# A two-helix minibinder on the Leu-Ala-Pro-Gln loop of a *Halomonas* DUF3168 protein

The most distinctive feature of this site was a leucine carried on a loop, in a run that read Ile-Leu-Ala-Pro-Gln-Gly. It gave a binder a greasy side chain to cover, with a polar glutamine close by in sequence. The target was a DUF3168 domain-containing protein from *Halomonas*, and the binder was a minibinder of 67 residues. Every structure and every outcome described here was computed by a structure prediction model; none was measured in an assay.

Target sequence: MITDFYYICSQSSELQALLNDSNNDIKIFPILAPQGTGYPYIKYQTISVTTYSLLAHDDVADQVRVQVDIFAKKYSDTTSIAKEIRKTFKDLAKVEFRFEDFDNTALVYRYSLEIQFIQDVDFT

Starting binder sequence: MAKIDYSEEDVRNFAREFHAVLRRAARGINPEATAPQLRFMREALKSMTPESLRLFREALEEEERAA

Computed backbone of the complex, before any changes:
Amino acid sequence: MITDFYYICSQSSELQALLNDSNNDIKIFPILAPQGTGYPYIKYQTISVTTYSLLAHDDVADQVRVQVDIFAKKYSDTTSIAKEIRKTFKDLAKVEFRFEDFDNTALVYRYSLEIQFIQDVDFT
Amino acid sequence: MAKIDYSEEDVRNFAREFHAVLRRAARGINPEATAPQLRFMREALKSMTPESLRLFREALEEEERAA
Repeated sequence: MITDFYYICSQSSELQALLNDSNNDIKIFPILAPQGTGYPYIKYQTISVTTYSLLAHDDVADQVRVQVDIFAKKYSDTTSIAKEIRKTFKDLAKVEFRFEDFDNTALVYRYSLEIQFIQDVDFT
Repeated sequence: MAKIDYSEEDVRNFAREFHAVLRRAARGINPEATAPQLRFMREALKSMTPESLRLFREALEEEERAA
């Protein structure tokens, strides 16, 4: 099962249009963004992993909770990206709003989501 | 260019994710995704102070032993 936040987003032409850099690589980073990365971009981080034994099949799967932070100079860019994330994960994961704030030093908006999905343990 | 002294928590989480991406790459899983991920993560490493980088290497070794 290929249930990976980065991989799933990277397959979306709509998210690519919103987040690609000049090399056509989607600006979605685990934990740390490269220094100097231009807006908008996403950072994500695994919050927790809960392992389940699947019903009588010897299969093991993880429920993974991921914090997803969208950073943008314009608030409307954060809500547009969040909307597209909700669309992309509609049938794959539960997506919940966490919080939003504004960084007065960098002058950027942050919009934070939590995404919960099931992942095959071989991806962990 | 100024280096960044990341928190221990951030460095350890980054090392865990780095190991996970390396493992997927070694197994040939989603090479079109793991290649740019590794490139970005290597770029982020360039900004670490020597202290953060030492922590990263230690944490990565711990992940490799646990794998």

The leucine was the target's Leu32. In the starting model, Phe14 on the binder's first helix and Ala44 on its second both rested against it. Further along the second helix, Ser47 met the target's Gln35, while Arg39 formed a salt bridge with the target's Asp25. The binder's first residues also lay along Gln35, and the loop between its helices reached the target's Tyr7 and Phe123.

## The helix faces around Leu32

The first mutant combined p.Glu17Tyr, p.Gln37Ile and p.Ala44Leu, and it was predicted to bind much more weakly than the parent sequence. In the parent, Glu17 lay against the target's Pro30, Gln37 packed on Tyr6 and hydrogen-bonded to Tyr44, and Ala44 touched Leu32. The model could not place the mutant reliably, so its new contacts are unknown. Replacing Gln37 with isoleucine removed the polar group that had bonded to Tyr44, which may have contributed, but the three changes cannot be separated.

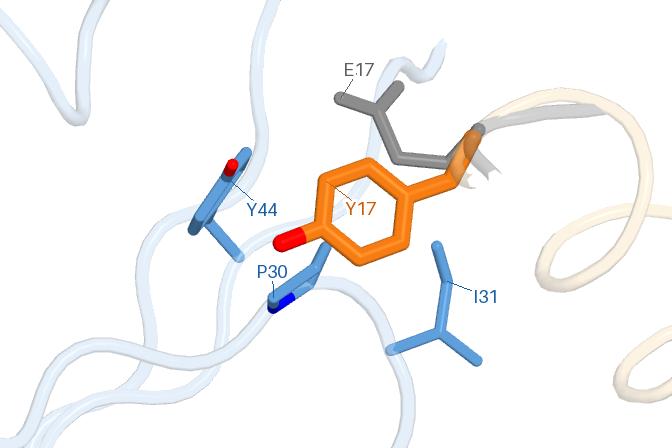
The p.Glu17Tyr change, laid onto the earlier design's pose, with the old side chain in gray, the new one in orange and the target's Pro30, Ile31 and Tyr44 in blue. Here and below, any dashes link polar atoms that lie close in one sampled model; only those that persist from model to model count as bonds in the text.

The next mutant carried p.Ala44Lys alone. A large predicted loss followed, and the parent sequence was kept. Ala44 sits on the second helix, where its small methyl group had packed on the target's Leu32. No dependable position was modelled for the lysine. A plausible inference is that a long, charged side chain suited this greasy spot poorly. Because nothing else was altered, the predicted loss belongs to this change.

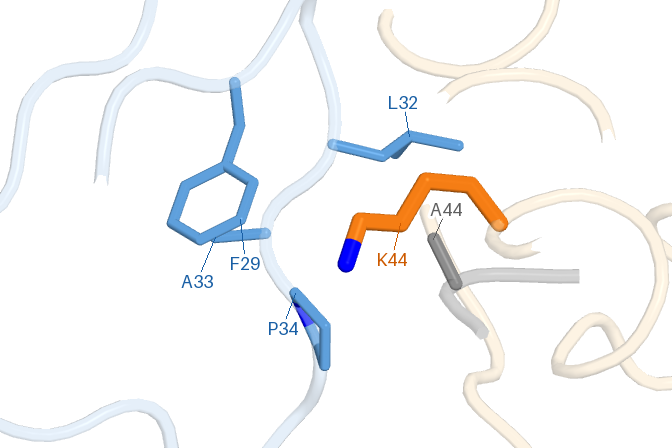
The p.Ala44Lys change beside the target's Phe29, Leu32, Ala33 and Pro34.

## The loop between the helices and the start of helix 2

With p.Glu32Trp, binding was predicted to be weaker. Glu32 lies near the start of the second helix and had only grazed the target's Tyr7 and Gln11. The tryptophan made no more of the site, touching Tyr7 lightly and losing Gln11. These slight contacts do not explain the result well; perhaps a large, mostly nonpolar ring was a burden where it found so little to pack against.

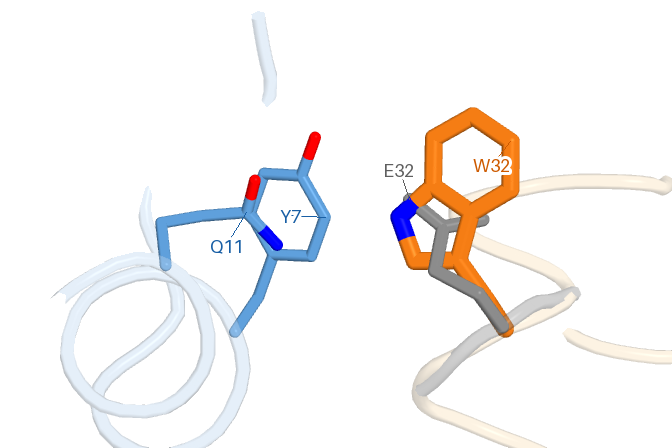
The p.Glu32Trp change near the target's Tyr7 and Gln11.

The change p.Ile29Glu was also predicted to be harmful. Ile29, in the loop between the helices, had packed on the target's Phe123, whereas the glutamate held no lasting contact. Elsewhere, Arg24 gained a hydrogen bond to the target's Thr3 and Phe40 a contact with Tyr6, but Glu17 lost Pro30, Ala33 lost Tyr6 and Phe40 lost Pro34. The likeliest reason is that a negative charge was a poor substitute for a nonpolar side chain beside phenylalanine.

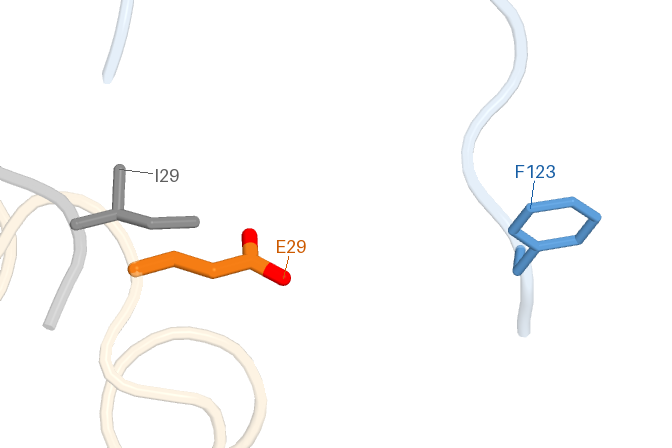
The p.Ile29Glu change beside the target's Phe123.

The mutant with p.Ala2Pro and p.Pro36Lys was predicted to bind more tightly, and both changes passed into the parent sequence. Residue 2, in the opening loop, kept its backbone hydrogen bond to the target's Gln35. On the second helix, Pro36 had scarcely met Tyr6 and Asp25; Lys36 packed on Asp25 and formed a salt bridge with it. Opposite charges offer a natural explanation for a predicted gain, although the pair was never split, so the proline at residue 2 may also have mattered.

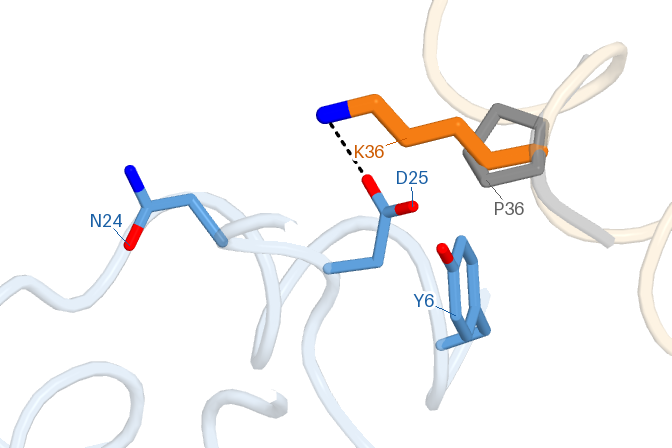
The p.Pro36Lys change near the target's Tyr6, Asn24 and Asp25.

## Phe14 and the end of helix 2

Next came p.Phe14Leu, p.Glu43Asp and p.Ser47Arg together, and the mutant was predicted to bind far more weakly. In the parent sequence, Phe14 covered the target's Ile31 and Leu32, Glu43 lay against Pro34, and Ser47 against Gln35. None of the replacements could be placed with confidence. Leucine is smaller than phenylalanine and may have covered the two nonpolar residues less fully, but the shortened acid or the new arginine could equally have been at fault.

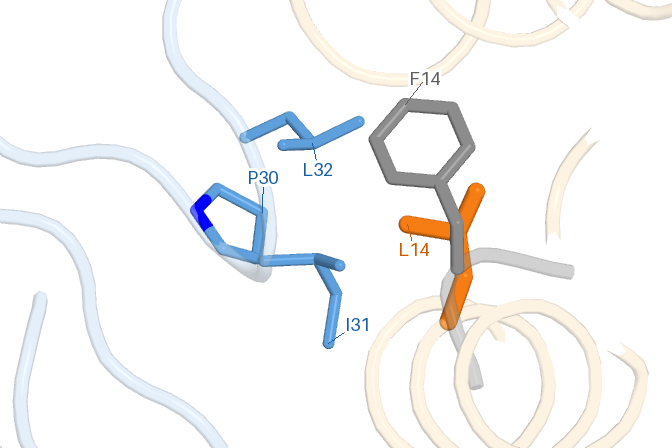
The p.Phe14Leu change beside the target's Pro30, Ile31 and Leu32.

A single change, p.Met48Asn, brought a predicted loss of ordinary size. Met48 follows the second helix and had brushed the target's Leu32; the asparagine kept no stable contact there. Ala44 did gain a contact with Pro34, but this evidently did not compensate in the prediction. Exchanging a nonpolar side chain for a polar one near leucine is a reasonable, if modest, explanation.

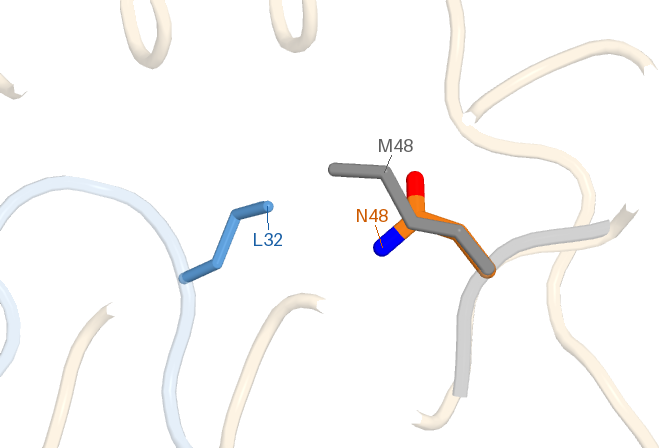
The p.Met48Asn change near the target's Leu32.

The mutant joining p.Phe14Gln, p.Glu43His and p.Ala44Glu was predicted to bind much more weakly, so the parent sequence stood. The residues replaced had packed on Ile31 and Leu32, on Pro34, and on Leu32, respectively. Again the model gave no trustworthy arrangement for the new side chains. Two of the changes put polar or charged groups where nonpolar ones had met Leu32, a likely source of trouble, though the share of each remains unknown.

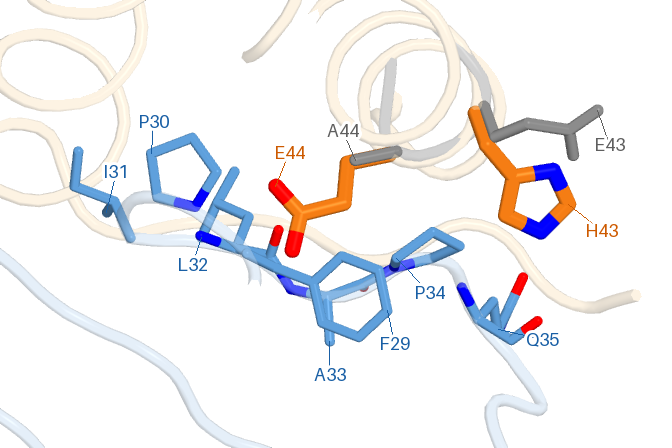
The p.Ala44Glu and p.Glu43His changes, laid onto the earlier design's pose, with the target's Phe29, Pro30, Ile31, Leu32, Ala33, Pro34 and Gln35.

## The Asp25 side of helix 2

For p.Lys36Trp with p.Met41Val, the prediction was a large loss. Lys36 had been paired with the target's Asp25, and Met41, further along the same helix, had packed on Pro30. The mutant's own contacts could not be read because its pose was uncertain. Tryptophan's bulk may have fitted poorly at residue 36, while valine offered less surface than methionine at residue 41; the mutant does not show which change weighed more.

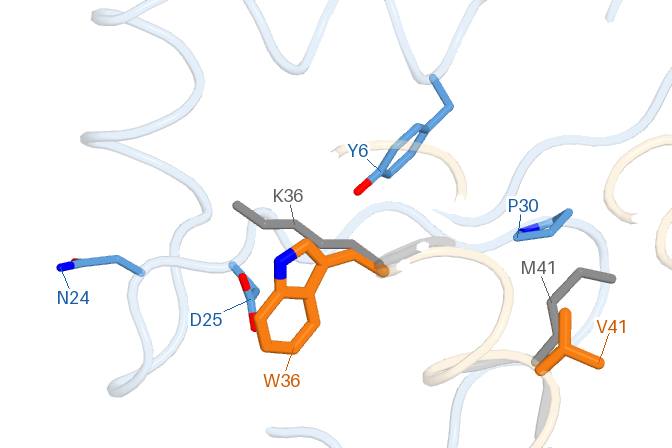
The p.Lys36Trp and p.Met41Val changes, laid onto the earlier design's pose, near the target's Tyr6, Asn24, Asp25 and Pro30.

The combination of p.Asn30Thr, p.Arg39Ala and p.Ala44Phe was likewise predicted to bind far more weakly. Asn30 had packed on the target's Tyr7 and Ala44 on Leu32, whereas Arg39 by this stage only skimmed Asp25. No reliable contacts were available for the replacements. The much larger side chain at residue 44 is one suspect, since p.Ala44Lys alone had been predicted to be harmful, but the other two changes cannot be cleared.

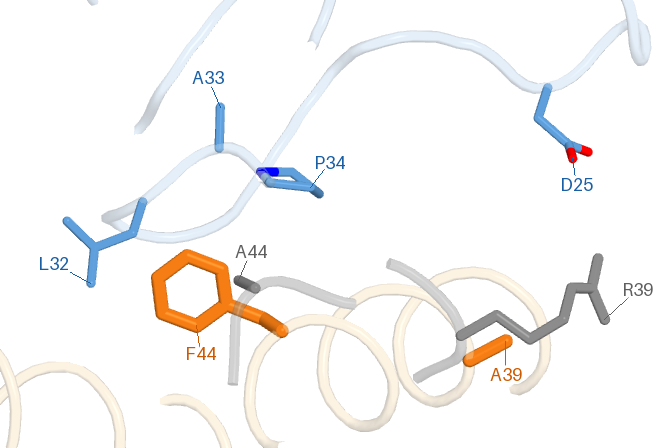
The p.Ala44Phe and p.Arg39Ala changes near the target's Asp25, Leu32, Ala33 and Pro34.

## The Gln35 end of helix 2

The change p.Ser47Asp, made alone, was predicted to be helpful and entered the parent sequence. Ser47, near the end of the second helix, had packed on the target's Gln35. Asp47 kept that packing and added hydrogen bonds to both the backbone and the side chain of Gln35. An acidic side chain has two oxygens able to take part in such bonds, against the single hydroxyl of serine, which probably accounts for the predicted gain.

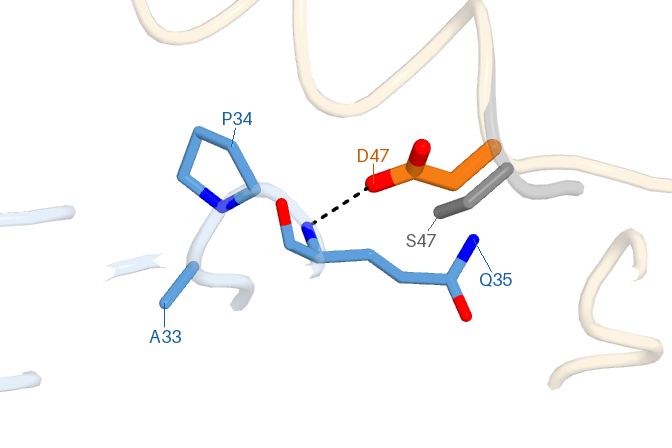
The p.Ser47Asp change beside the target's Ala33, Pro34 and Gln35.

When p.Phe40Tyr and p.Ala44Glu were introduced together, much weaker binding was predicted. This time the pose was readable. Tyr40 kept the target's Phe29 but lost Asp25, and Glu44 packed on Leu32, which Ala44 had met only lightly. Asn13 gained Ile31, yet Glu43 lost Pro34 and Asp47 lost its bond to the backbone of Gln35. A bulky, charged group against Leu32 may have been unfavorable despite the contact, but the effect of the tyrosine was not isolated.

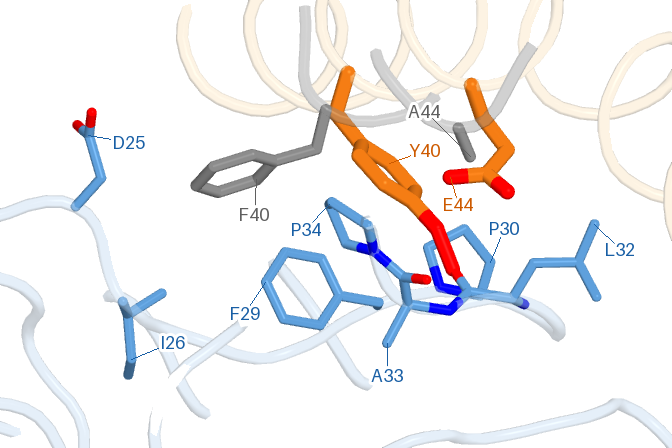
The p.Phe40Tyr and p.Ala44Glu changes near the target's Asp25, Ile26, Phe29, Pro30, Leu32, Ala33 and Pro34.

## The target's chain end and the edge of the site

The mutant p.Arg23Val was predicted to bind about as well as the parent sequence, which was retained. From the first helix, the side chain of Arg23 had hydrogen-bonded to the backbone of Thr124, the target's last residue. Valine cannot make such a bond and held no steady contact. The bond therefore seems to have contributed little to predicted binding.

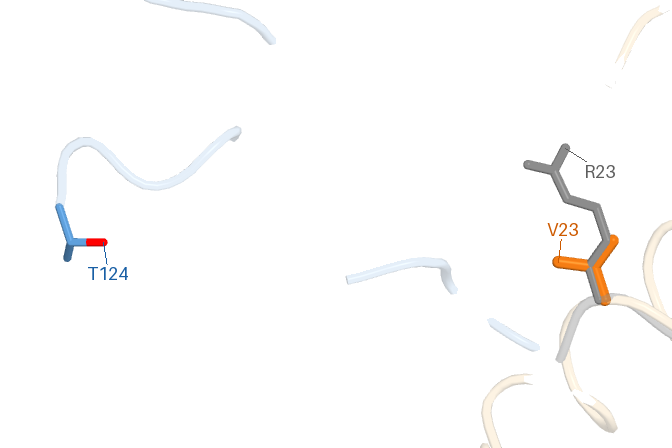
The p.Arg23Val change beside the target's Thr124.

With p.Met1Asn, p.Asn30His and p.Phe40Gly, a further gain was predicted, and all three changes were carried forward. Asn1 still packed on the target's Gln35, and His30 on Tyr7. Gly40 gave up the contacts of Phe40 with Asp25 and Phe29, keeping only faint ones with Phe29 and Pro34. Meanwhile, Asn13 reached Ile31, Ala44 packed on Leu32, and Lys36 exchanged its salt bridge with Asp25 for a hydrogen bond to the backbone of Asn24. The contacts do not show which change was responsible.

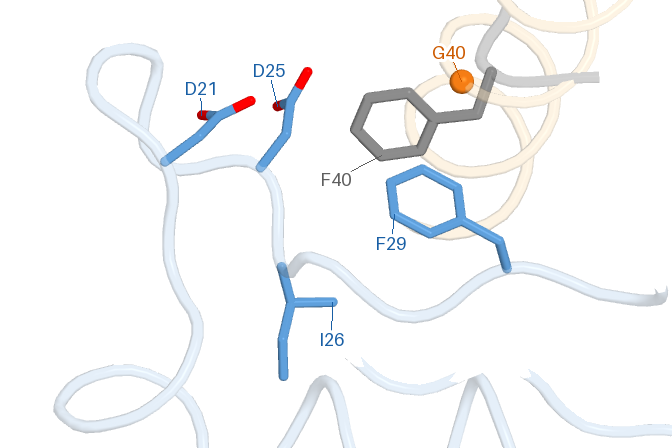
The p.Phe40Gly change near the target's Asp21, Asp25, Ile26 and Phe29.

The change p.Lys36Arg was predicted to be harmless, and the parent sequence was left as it was. Arg36 recovered a salt bridge with the target's Asp25 but lost the hydrogen bond that Lys36 had made to the backbone of Asn24. Both side chains are positively charged and packed on Asp25, so one polar contact may simply have offset the other.

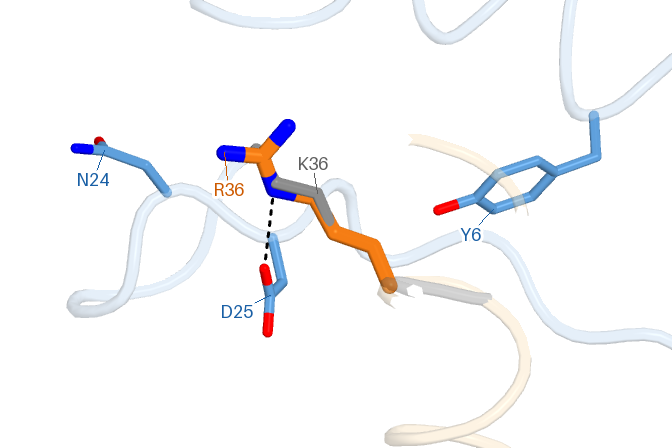
The p.Lys36Arg change near the target's Tyr6, Asn24 and Asp25.

No real difference was predicted for p.Ile29Leu either. In this parent sequence, Ile29 had already lost any steady contact with the target, and the leucine gained none. The two side chains are nonpolar and similar in size, which fits the neutral prediction.

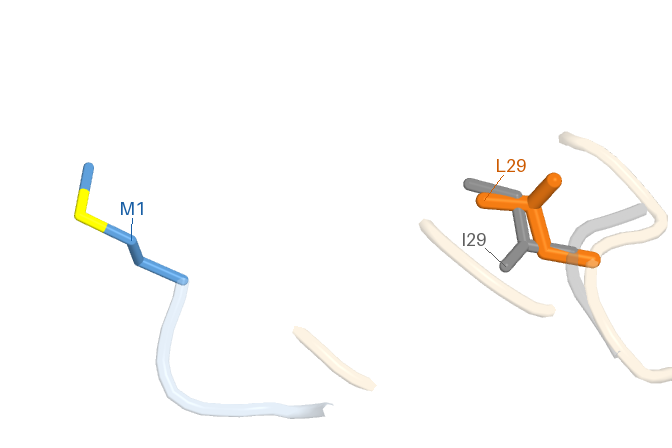
The p.Ile29Leu change near the target's Met1.

The mutant with p.Asn1Met, p.Asn13Leu and p.Lys36Ser was predicted to be level with the parent sequence, so none of its changes was kept. Met1 still packed on the target's Gln35 and Leu13 on Ile31. Ser36 replaced the lysine's contacts with hydrogen bonds to Tyr6 and Asp25. Continued contact at all three positions may explain the even result, although opposing small effects could also have cancelled.

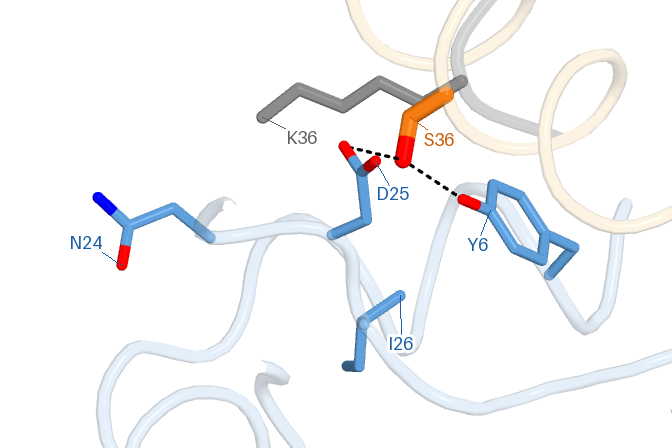
The p.Lys36Ser change near the target's Tyr6, Asn24, Asp25 and Ile26.

## The final sequence and what the target wants

The best design was the parent sequence as it then stood, carrying p.Met1Asn, p.Ala2Pro, p.Asn30His, p.Pro36Lys, p.Phe40Gly and p.Ser47Asp. It was predicted to bind far more tightly than the starting design.

Final binder sequence: NPKIDYSEEDVRNFAREFHAVLRRAARGIHPEATAKQLRGMREALKDMTPESLRLFREALEEEERAA

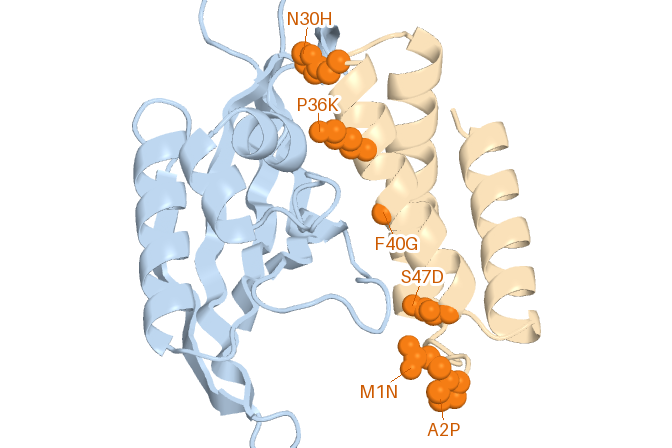
The whole final complex, with the target in pale blue, the binder in pale orange and the side chains that differ from the start as orange spheres.

The predictions favored a small, nonpolar residue at binder position 44, against the target's Leu32. Lysine alone was predicted to be very harmful there, and leucine, phenylalanine and glutamate appeared only in mutants with large predicted losses. They also favored aspartate at position 47, where it bonded to Gln35; this was the clearest single gain. Phenylalanine at position 14 covered Ile31 and Leu32, and its replacements fared badly, though never alone.

Near Asp25 and Asn24, position 36 suited lysine or arginine, and serine was tolerated within a group. A salt bridge was therefore not essential, while tryptophan appeared only in a much weaker pair. Nonpolar residues were favored over glutamate at position 29 and over asparagine at position 48, and glutamate over tryptophan at position 32. The bond from Arg23 to the chain end looked dispensable.

A large aromatic at position 40 was not required, since glycine belonged to a mutant with a predicted gain. Glycine often weakens helices, however, so that choice deserves caution. Gln37, Met41 and Glu43 kept their contacts with Tyr6 and Tyr44, Pro30 and Pro34, but were changed only in groups, so their individual worth remains open. Overall, the predictions favored modest nonpolar packing on Leu32, polar groups directed at Gln35 and the Asp25 side, and no bulk or charge forced against the leucine.